# Remodelling a minibinder against a GNAT family acetyltransferase

The target is an acetyltransferase (GNAT) family protein from Actinomycetota.

Target sequence: MELNQVDPESPDARRCLAAYVCELNRRAPRRGFDPRQGATAEPHEVRPPHGAFVVAYLDGEAVGCGAVKHHPQHVSDIKRMWVAEAARGQGLGRRLLAHLEDLAREHGSTHVRLETNDVLREAIALYRSAGYLEVDRFNAEPFADRWFAKPLDPPPLAAIVPEP

Starting minibinder sequence: NKEIEKMKILIKIMKILIKMMKKLPVDSEEFEEALETLNIAINAFFELFANNKNVSDETLKEFDEALKEYSELLDEYEEVKAKQ

Folding the sequences together gives this model.
């Protein structure tokens, strides 16, 4: 398995987002999820240095994705977590999540947050097993109905540098 | 190829529905029916796109334009429904 940072508007990123919304609709066909969940929204927010978009590859095939968005005050949001059904049960979701957390740590974040939907039960189980705790809503994402957060390692003291 | 032609047909259907919806009252049954059909067409496009690496940039640009118009119509619909 390879994890590659890609442009959020690249073909592989866009195909992963399309698969993500298709899965939402398969799980709750009468729910009528907003199909805009299958498109790139605010791509600048998930490009360096503001964030990243990552695709997971298995034997050259894109089988999962996730993004990280960095906020002021040492917080990053993880978004658009998806793993193809055929690739589940191999720990790919955990590896992808850990990679996005590492990107947040490298940016200097002390906390990560994420939102998801209740229909994505495997993702909720993953987040809980990875030490995320459920928290109150922190954004207005219309598809989301569950919110989670986790502290990361504290930043090094050397990162506190006085302004001249 | 056959899947790419289906994707192009879906975009044509989206464009026809969007033009029709712009002439309908946002709170009408016809608008809601068209909105539901448009949602189905968009999701069918996404399913074909997720499984096809050879979609042209022009096809994707046409889809993106239609999706933006869908988004604007959906925002209007939700605003009207929130006042009811």
């Amino acid at each position: 398995m390879e994890l590659n940072q890609v442009d959020p508007e690249s073909p592989d990123a866009r195909r992963c987002l399309a698969a993500y919304v298709c899965e939402l609709n398969r799980r709750a066909p009468r729910r009528g999820f907003d199909p805009r969940q299958g498109a790139t929204a605010e791509p600048h927010e998930v490009r360096p240095p503001h964030g990243a978009f990552v695709v997971a590859y298995l034997d050259g095939e894109a089988v999962g994705c996730g993004a990280v968005k960095h906020h002021p005050q040492h917080v990053s949001d993880i978004k658009r977590m998806w793993v193809a059904e055929a690739a589940r049960g191999q720990g790919l979701g955990r590896r992808l999540l850990a990679h996005l957390e590492d990107l947040a740590r490298e940016h200097g974040s002390t906390h990560v947050r994420l939102e998801t939907n209740d229909v994505l039960r495997e993702a909720i189980a993953l987040y809980r097993s990875a030490g995320y705790l459920e928290v109150d809503r922190f954004n207005a994402e219309p598809f989301a109905d569950r919110w989670f957060a986790k502290p990361l390692d504290p930043p090094p003291l050397a990162a506190i540098v006085p302004e001249p | 190829n056959k899947e790419i032609e289906k994707m192009k047909i879906l975009i044509k259907i989206m464009k026809i529905l969007i033009k029709m919806m712009k002439k309908l009252p946002v709170d009408s049954e016809e608008f809601e029916e068209a909105l539901e059909t448009l949602n189905i067409a968009i999701n069918a496009f996404f399913e074909l796109f997720a499984n096809n690496k050879n979609v042209s940039d022009e096809t994707l640009k046409e889809f993106d334009e239609a999706l933006k118009e869908y988004s604007e119509l959906l925002d209007e619909y939700e605003e009207v429904k929130a006042k009811q």

All structures and outcomes here are unverified predictions, computed rather than measured.

## 1. N43L

N43L is predicted to leave the binder holding the target about as tightly as before. In the binder's second helix, Asn43 hydrogen-bonds to target Asn25. Leucine cannot make that bond, but lies against the target's Val21, Asn25 and Pro35, so nonpolar contact seems to make up for the loss. The starting design remains the parent.

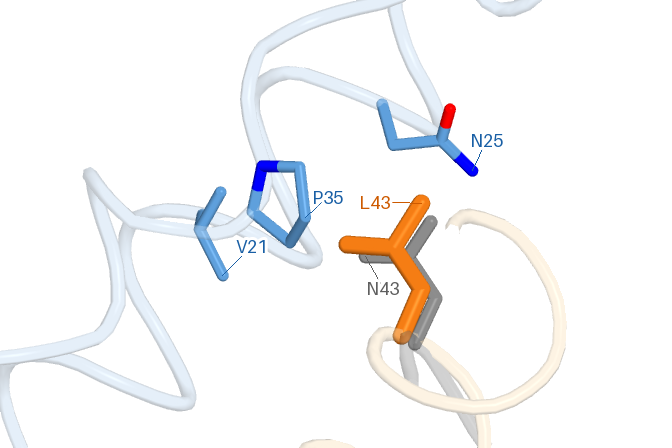
N43L near target Val21, Asn25 and Pro35, with the old side chain gray, the new one orange and target residues blue. Here and below, any dashes link polar atoms that lie close in one sampled model; some don't hold up in repeat predictions, and the text doesn't count them.

## 2. E47D/L60E/Y70F

By the model's reckoning, E47D/L60E/Y70F is a far weaker binder than the parent. In the parent, Glu47 grazes target Cys22, while Leu60 and Tyr70 of the third helix rest on target Arg14 and Pro35. The mutant has no reliable placement on the target. Putting a charge in place of leucine or removing tyrosine's hydroxyl could be costly, but the effects cannot be separated.

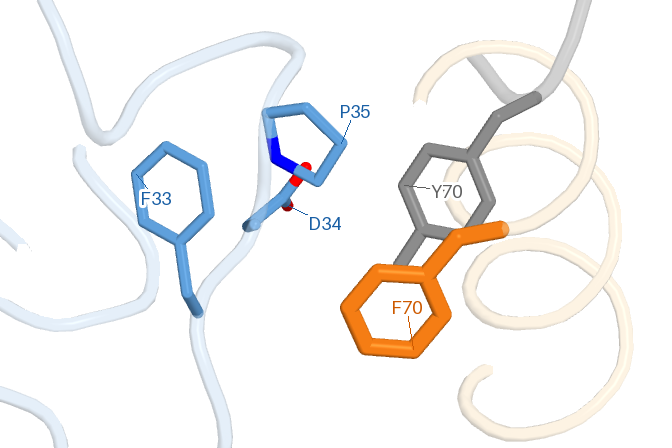
Y70F beside target Phe33, Asp34 and Pro35.

## 3. A50G/N52A/L60F

A50G/N52A/L60F is expected to impair binding severely. The parent's Ala50 sits against target Ala18 and Ala19, its loop residue Asn52 brushes target Arg15, and its Leu60 meets target Arg14. No convincing complex emerges for the mutant. Glycine removes a methyl group and tends to loosen helices, while phenylalanine needs more room than leucine; either might contribute.

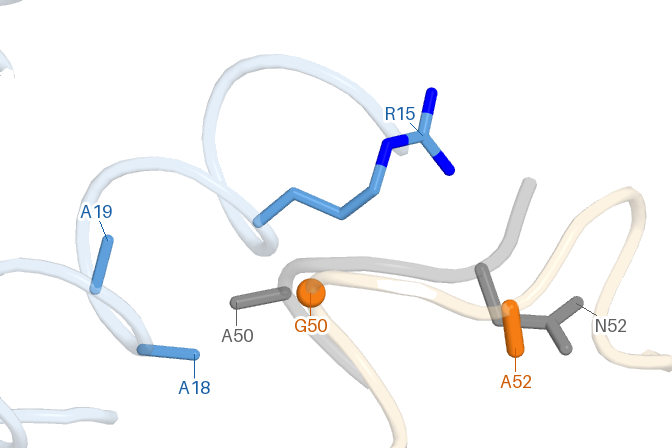
A50G/N52A, overlaid on the parent's pose, near target Arg15, Ala18 and Ala19.

## 4. N1S/I11V/I18V

Against the target, N1S/I11V/I18V is predicted to make a much worse binder. Neither the binder's terminal Asn1 nor Ile11 and Ile18 in its first helix touch the target consistently, yet the mutant's placement becomes uncertain. The contacts do not explain this. Shortening the isoleucines may disturb the binder's own packing.

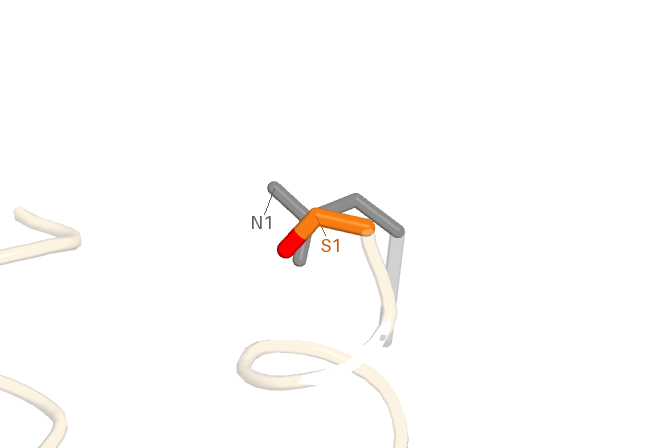
N1S, overlaid on the parent's pose, with no target residue close enough to draw.

## 5. F49Y/D64G/L67Y

With F49Y/D64G/L67Y, predicted binding suffers. In the parent, Phe49 lies along target Arg14 and Arg15, Asp64 forms a salt bridge with that Arg14, and Leu67 just reaches target Ala39.

The mutant docks differently. Its Tyr49 meets target Leu133, Gly64 skims target Asp136, and Tyr67 hydrogen-bonds to target His111 while also touching Arg113, Val135 and Ala149. Losing the salt bridge may help dislodge the binder, and the new contacts apparently fail to compensate.

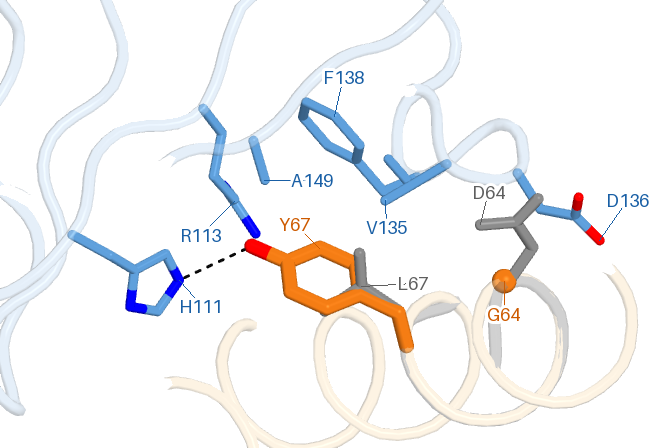
L67Y/D64G, with the old binder overlaid on the new pose, near target His111, Arg113, Val135 and Asp136.

## 6. F46M/E47V/A50S

The predicted affinity of F46M/E47V/A50S falls sharply. The parent's Phe46 covers target Ala18, Val21, Pro35 and Gly38, with Glu47 near target Cys22 and Ala50 on target Ala18 and Ala19. The mutant finds no dependable pose. Valine and serine both suit helices less well than the residues they replace, and serine brings a hydroxyl to a nonpolar spot, but no single cause is established.

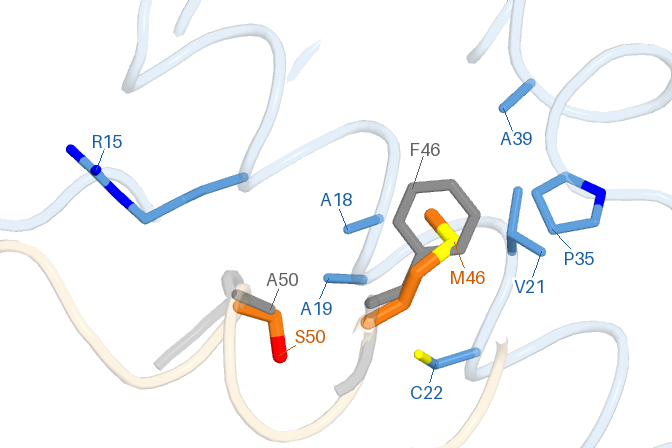
F46M/A50S near target Ala18, Ala19, Val21 and Pro35.

## 7. N39Q/K53R/L74Y

In the prediction, N39Q/K53R/L74Y leaves the binder gripping the target far less tightly. In the parent, Asn39 touches target Pro35, the loop residue Lys53 rests on target Arg15 and pairs with target Glu61, and Leu74 lightly contacts target Asp34 and Arg36. Every replacement is larger, so crowding is conceivable, but the mutant's pose is too uncertain to show it. The starting design is still the parent.

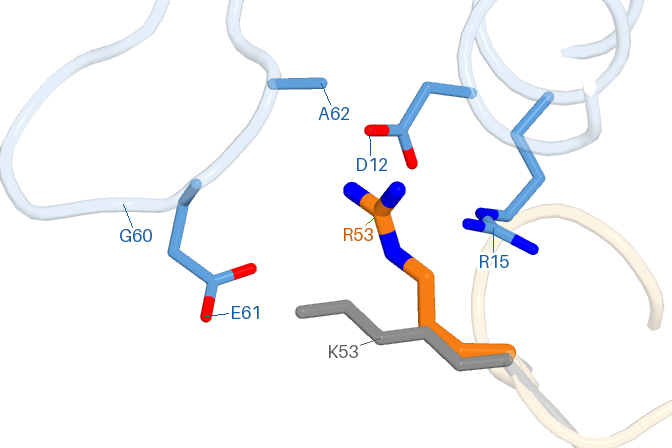
K53R, overlaid on the parent's pose, near target Asp12, Arg15 and Glu61.

## 8. N43F/F46M/E76K

The model rates N43F/F46M/E76K a stronger binder than the parent. Where Asn43 offers a hydrogen bond to target Asn25, Phe43 spreads across the target's Val21, Cys22, Asn25, Phe33 and Pro35. Met46 keeps target Ala18 and Val21 but gives up Phe46's contacts with Pro35 and Gly38. Binder position 76 stays clear of the target, and binder Glu47 gains a salt bridge with target Arg26.

An aromatic ring suits this largely nonpolar patch, and flexible methionine may make room for it, though neither replacement is tested alone. The mutant becomes the parent.

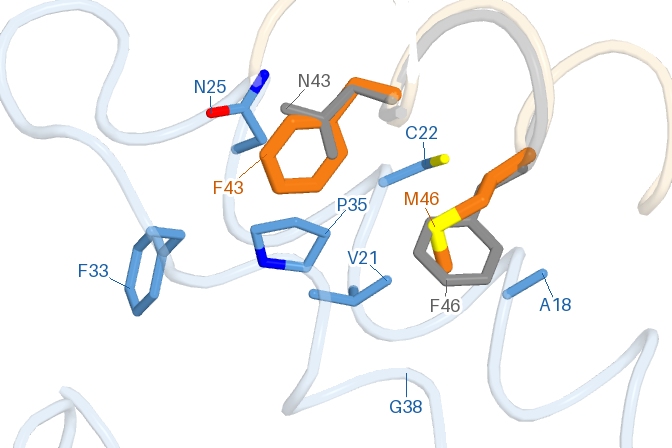
N43F/F46M among target Ala18, Val21, Cys22, Asn25, Phe33 and Pro35.

## 9. N39K

N39K is predicted to improve binding. In this parent, Asn39 in the second helix only skirts target Phe33 and Pro35. Lys39 settles against that proline, and binder Tyr70 gains contact with target Arg36. With no new salt bridge, the benefit plausibly comes from lysine's long hydrocarbon stem meeting the proline ring. The replacement is carried forward.

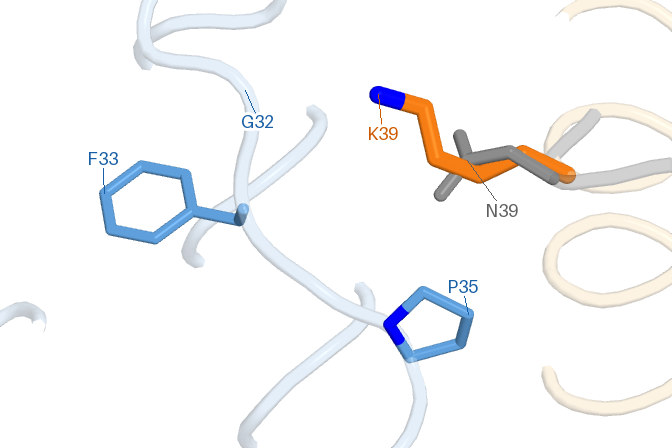
N39K beside target Gly32, Phe33 and Pro35.

## 10. F43H/E47N/A50V

F43H/E47N/A50V is expected to make a much worse binder for this target. It alters the parent's Phe43 on the patch around target Val21, Glu47 in its salt bridge with target Arg26, and Ala50 against target Ala18 and Ala19. No trustworthy pose results. Histidine is smaller and more polar than phenylalanine, and asparagine lacks glutamate's charge, so both packing and charge pairing may be weakened.

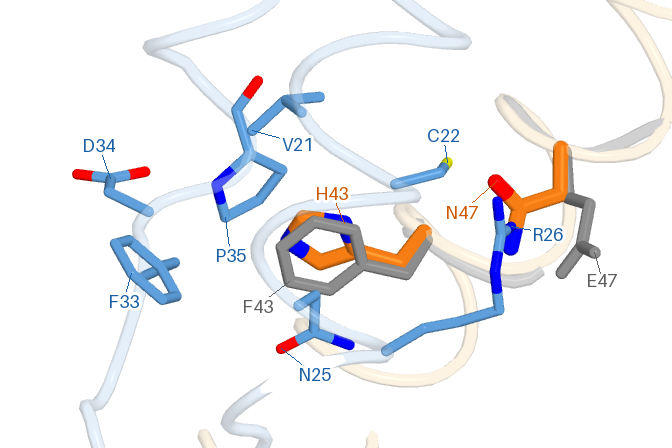
F43H/E47N, overlaid on the parent's pose, near target Val21, Cys22, Asn25, Arg26 and Pro35.

## 11. F43Y/F49K/D64E

For F43Y/F49K/D64E, modelled binding suffers badly. Besides Phe43 on its nonpolar patch, the parent has Phe49 against target Arg14, Arg15 and Ala18, and Asp64 paired with that Arg14. The mutant cannot be placed with confidence. Lysine would bring positive charge toward the arginines, a plausible problem, although tyrosine's added hydroxyl or glutamate's extra length could also matter.

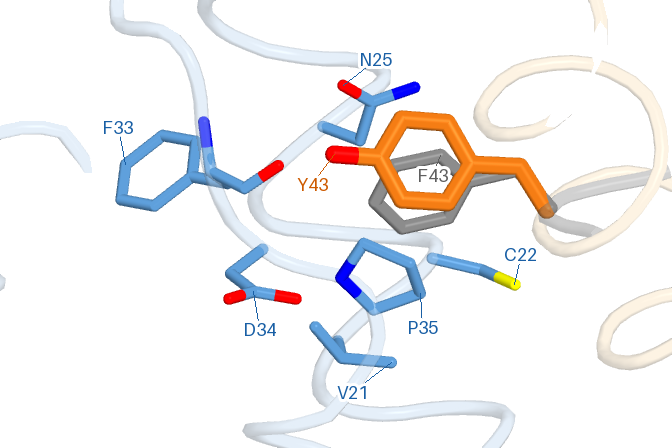
F43Y, overlaid on the parent's pose, near target Val21, Asn25, Phe33 and Pro35.

## 12. A50K

Predicted affinity drops steeply with A50K. This replacement alone is enough to leave the complex without a credible pose. Binder Ala50 lies directly against target Ala18 and Ala19, and so close an approach between helices probably cannot accommodate a long, charged side chain.

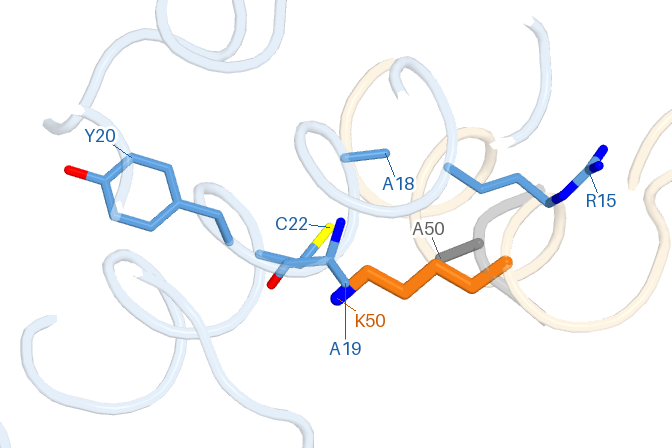
A50K, overlaid on the parent's pose, near target Arg15, Ala18, Ala19 and Cys22.

## 13. S71K

S71K is expected to leave the binder attached about as tightly as the parent. Ser71 in the third helix touches and hydrogen-bonds to target Arg36. Lysine keeps the contact but loses the bond and places like charges close together. Packing by its stem may offset these drawbacks. The parent keeps serine.

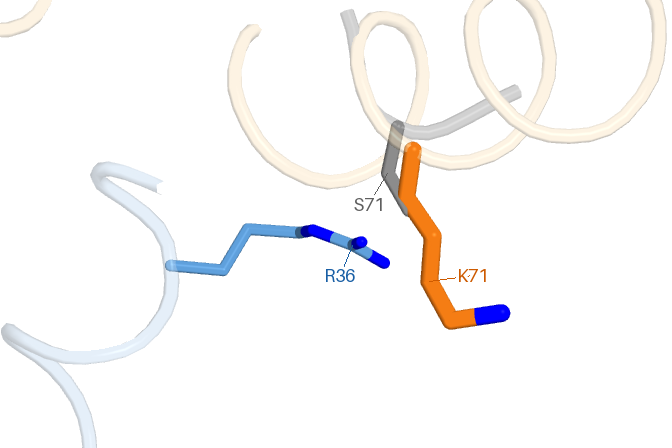
S71K beside target Arg36.

## 14. A50V

By the model's estimate, A50V binds about as well as the parent. Valine preserves alanine's contacts with target Ala18 and Ala19. Binder Glu47 gains contact with target Cys22, while binder Phe43 loses target Phe33 and binder Phe49 loses target Ala18.

The site seems to accept a modestly larger nonpolar group without rewarding it. The poor result of mutant 10 therefore probably involves its other replacements or their combination with valine. Ala50 stays.

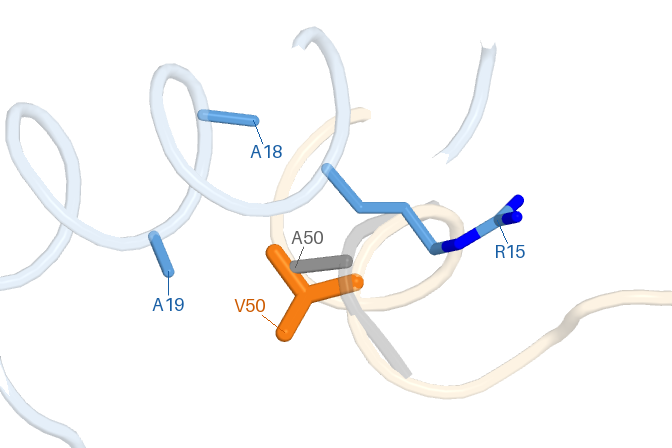
A50V near target Arg15, Ala18 and Ala19.

## 15. E3D/E47S/L67F

E3D/E47S/L67F makes little difference to predicted binding. Binder position 3 has no lasting target contact with either residue. Ser47 forfeits glutamate's salt bridge with target Arg26 and only brushes target Cys22. Phe67 rests on target Pro35 and Arg36, whereas leucine scarcely reaches the arginine.

Elsewhere, binder Glu78 pairs with target Arg36 but approaches the similarly charged target Asp34, and binder Lys39 leaves target Pro35. Gains and losses may cancel, and the parent is unchanged.

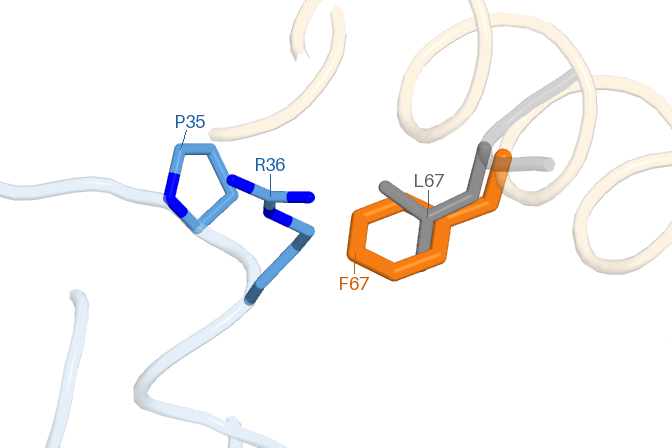
L67F beside target Pro35 and Arg36.

## 16. N51K/L67F/V80Y

Against the target, N51K/L67F/V80Y makes for a better binder in the prediction. Binder positions 51 and 80 make no persistent target contact before or after. Phe67 turns leucine's marginal touch on target Arg36 into packing against Pro35, Arg36 and Ala39. Binder Glu78 again pairs with target Arg36 near Asp34, binder Glu47 gains contact with target Cys22, and binder Phe49 loses target Ala18.

The broader ring is a plausible contributor, here with Glu47 retained, although indirect effects of the other replacements remain possible. This mutant becomes the parent.

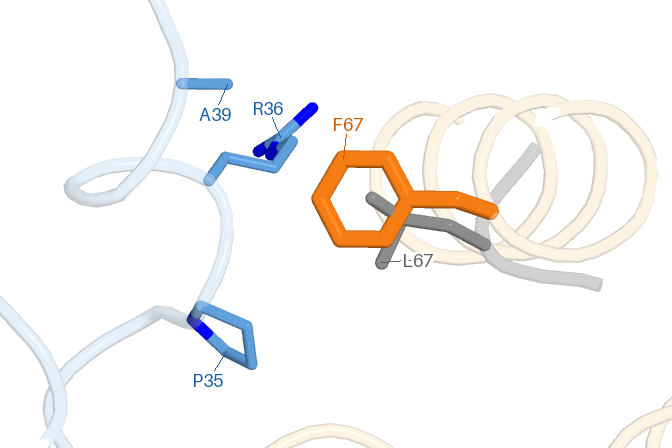
L67F near target Pro35, Arg36 and Ala39.

## 17. F43L/E47Q/S71T

With F43L/E47Q/S71T, computed binding weakens. Leu43 keeps target Val21 and Pro35 but loses the ring's reach to Cys22, Asn25 and Phe33. Gln47 has only a glancing contact with target Cys22, which glutamate meets more fully. Thr71 touches target Arg36 without serine's hydrogen bond, and binder Tyr70 loses that arginine. Thinner packing across the interface is a likely explanation.

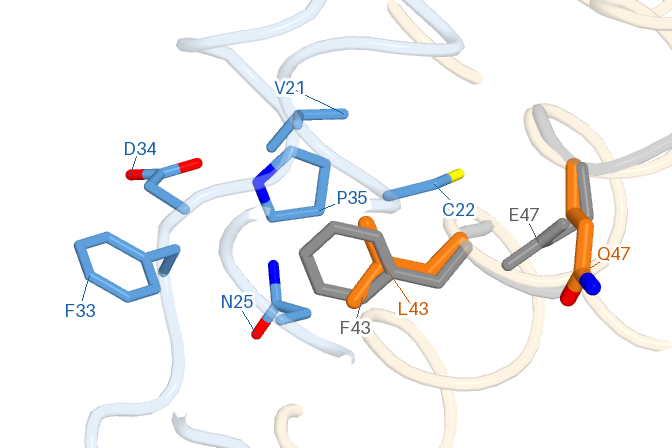
F43L/E47Q near target Val21, Cys22, Asn25, Phe33 and Pro35.

## 18. F43W/K53H/S71D

Predicted affinity decreases for F43W/K53H/S71D. Trp43 keeps phenylalanine's partners and adds target Asp34. Asp71 replaces serine's hydrogen bond with a salt bridge, a backbone hydrogen bond and packing, all to target Arg36. However, His53 retains only lysine's packing on target Arg15, losing the backbone bond to it and the salt bridge with target Glu61. Binder Tyr70 also loses target Arg36.

These losses may outweigh the additions, or tryptophan may fit less comfortably. The parent is retained.

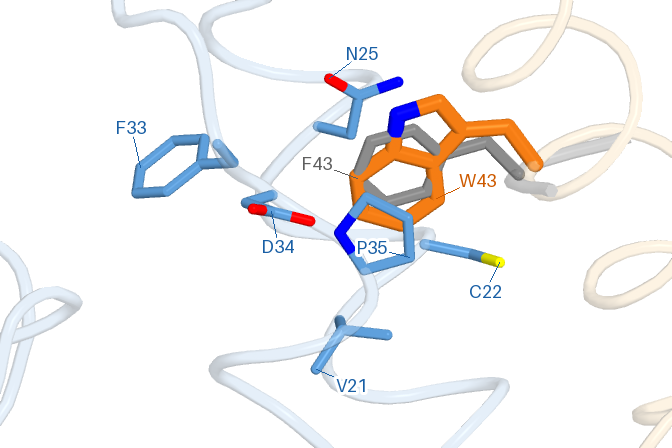
F43W among target Val21, Asn25, Phe33, Asp34 and Pro35.

## The resulting design

The best design is mutant 16, which carries N39K/N43F/F46M/N51K/L67F/E76K/V80Y. It has a confidently modelled interface and is predicted to bind far better than the starting design.

Final sequence: NKEIEKMKILIKIMKILIKMMKKLPVDSEEFEEALETLKIAIFAFMELFAKNKNVSDETLKEFDEAFKEYSELLDKYEEYKAKQ

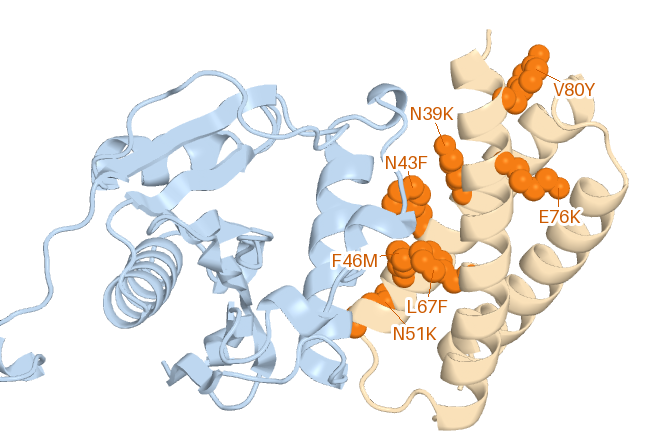
The whole final complex, with the target pale blue, the binder pale orange and side chains that differ from the start as orange spheres.

## What this target wants from a binder

The predictions favor nonpolar coverage of target Pro35 and the nearby helix face bearing Ala18, Val21 and Cys22. On the binder, Phe43 spans this patch, supported by Ile42, Met46, Glu47 and the stem of Lys39. Phe67 and Tyr70 meet the proline from the third helix, with the tyrosine also hydrogen-bonding to target Asp34. Binder position 50, facing target Ala19, is best kept small and nonpolar: alanine or valine, but not lysine.

Around this center, the favored design matches the target's charges. Binder Asp64 pairs with target Arg14, Lys53 with target Glu61, and Asp75 and Glu78 with target Arg36, which also receives a hydrogen bond from binder Ser71. Binder Phe49 lies along target Arg14 and Arg15.

The predictions argue for caution in replacing binder Phe43, Phe49, Lys53, Leu60 or Asp64, or trimming the isoleucines of the first helix, although this evidence comes from combined replacements. They also suggest that extra contacts are no sure gain when existing packing or salt bridges are given up for them.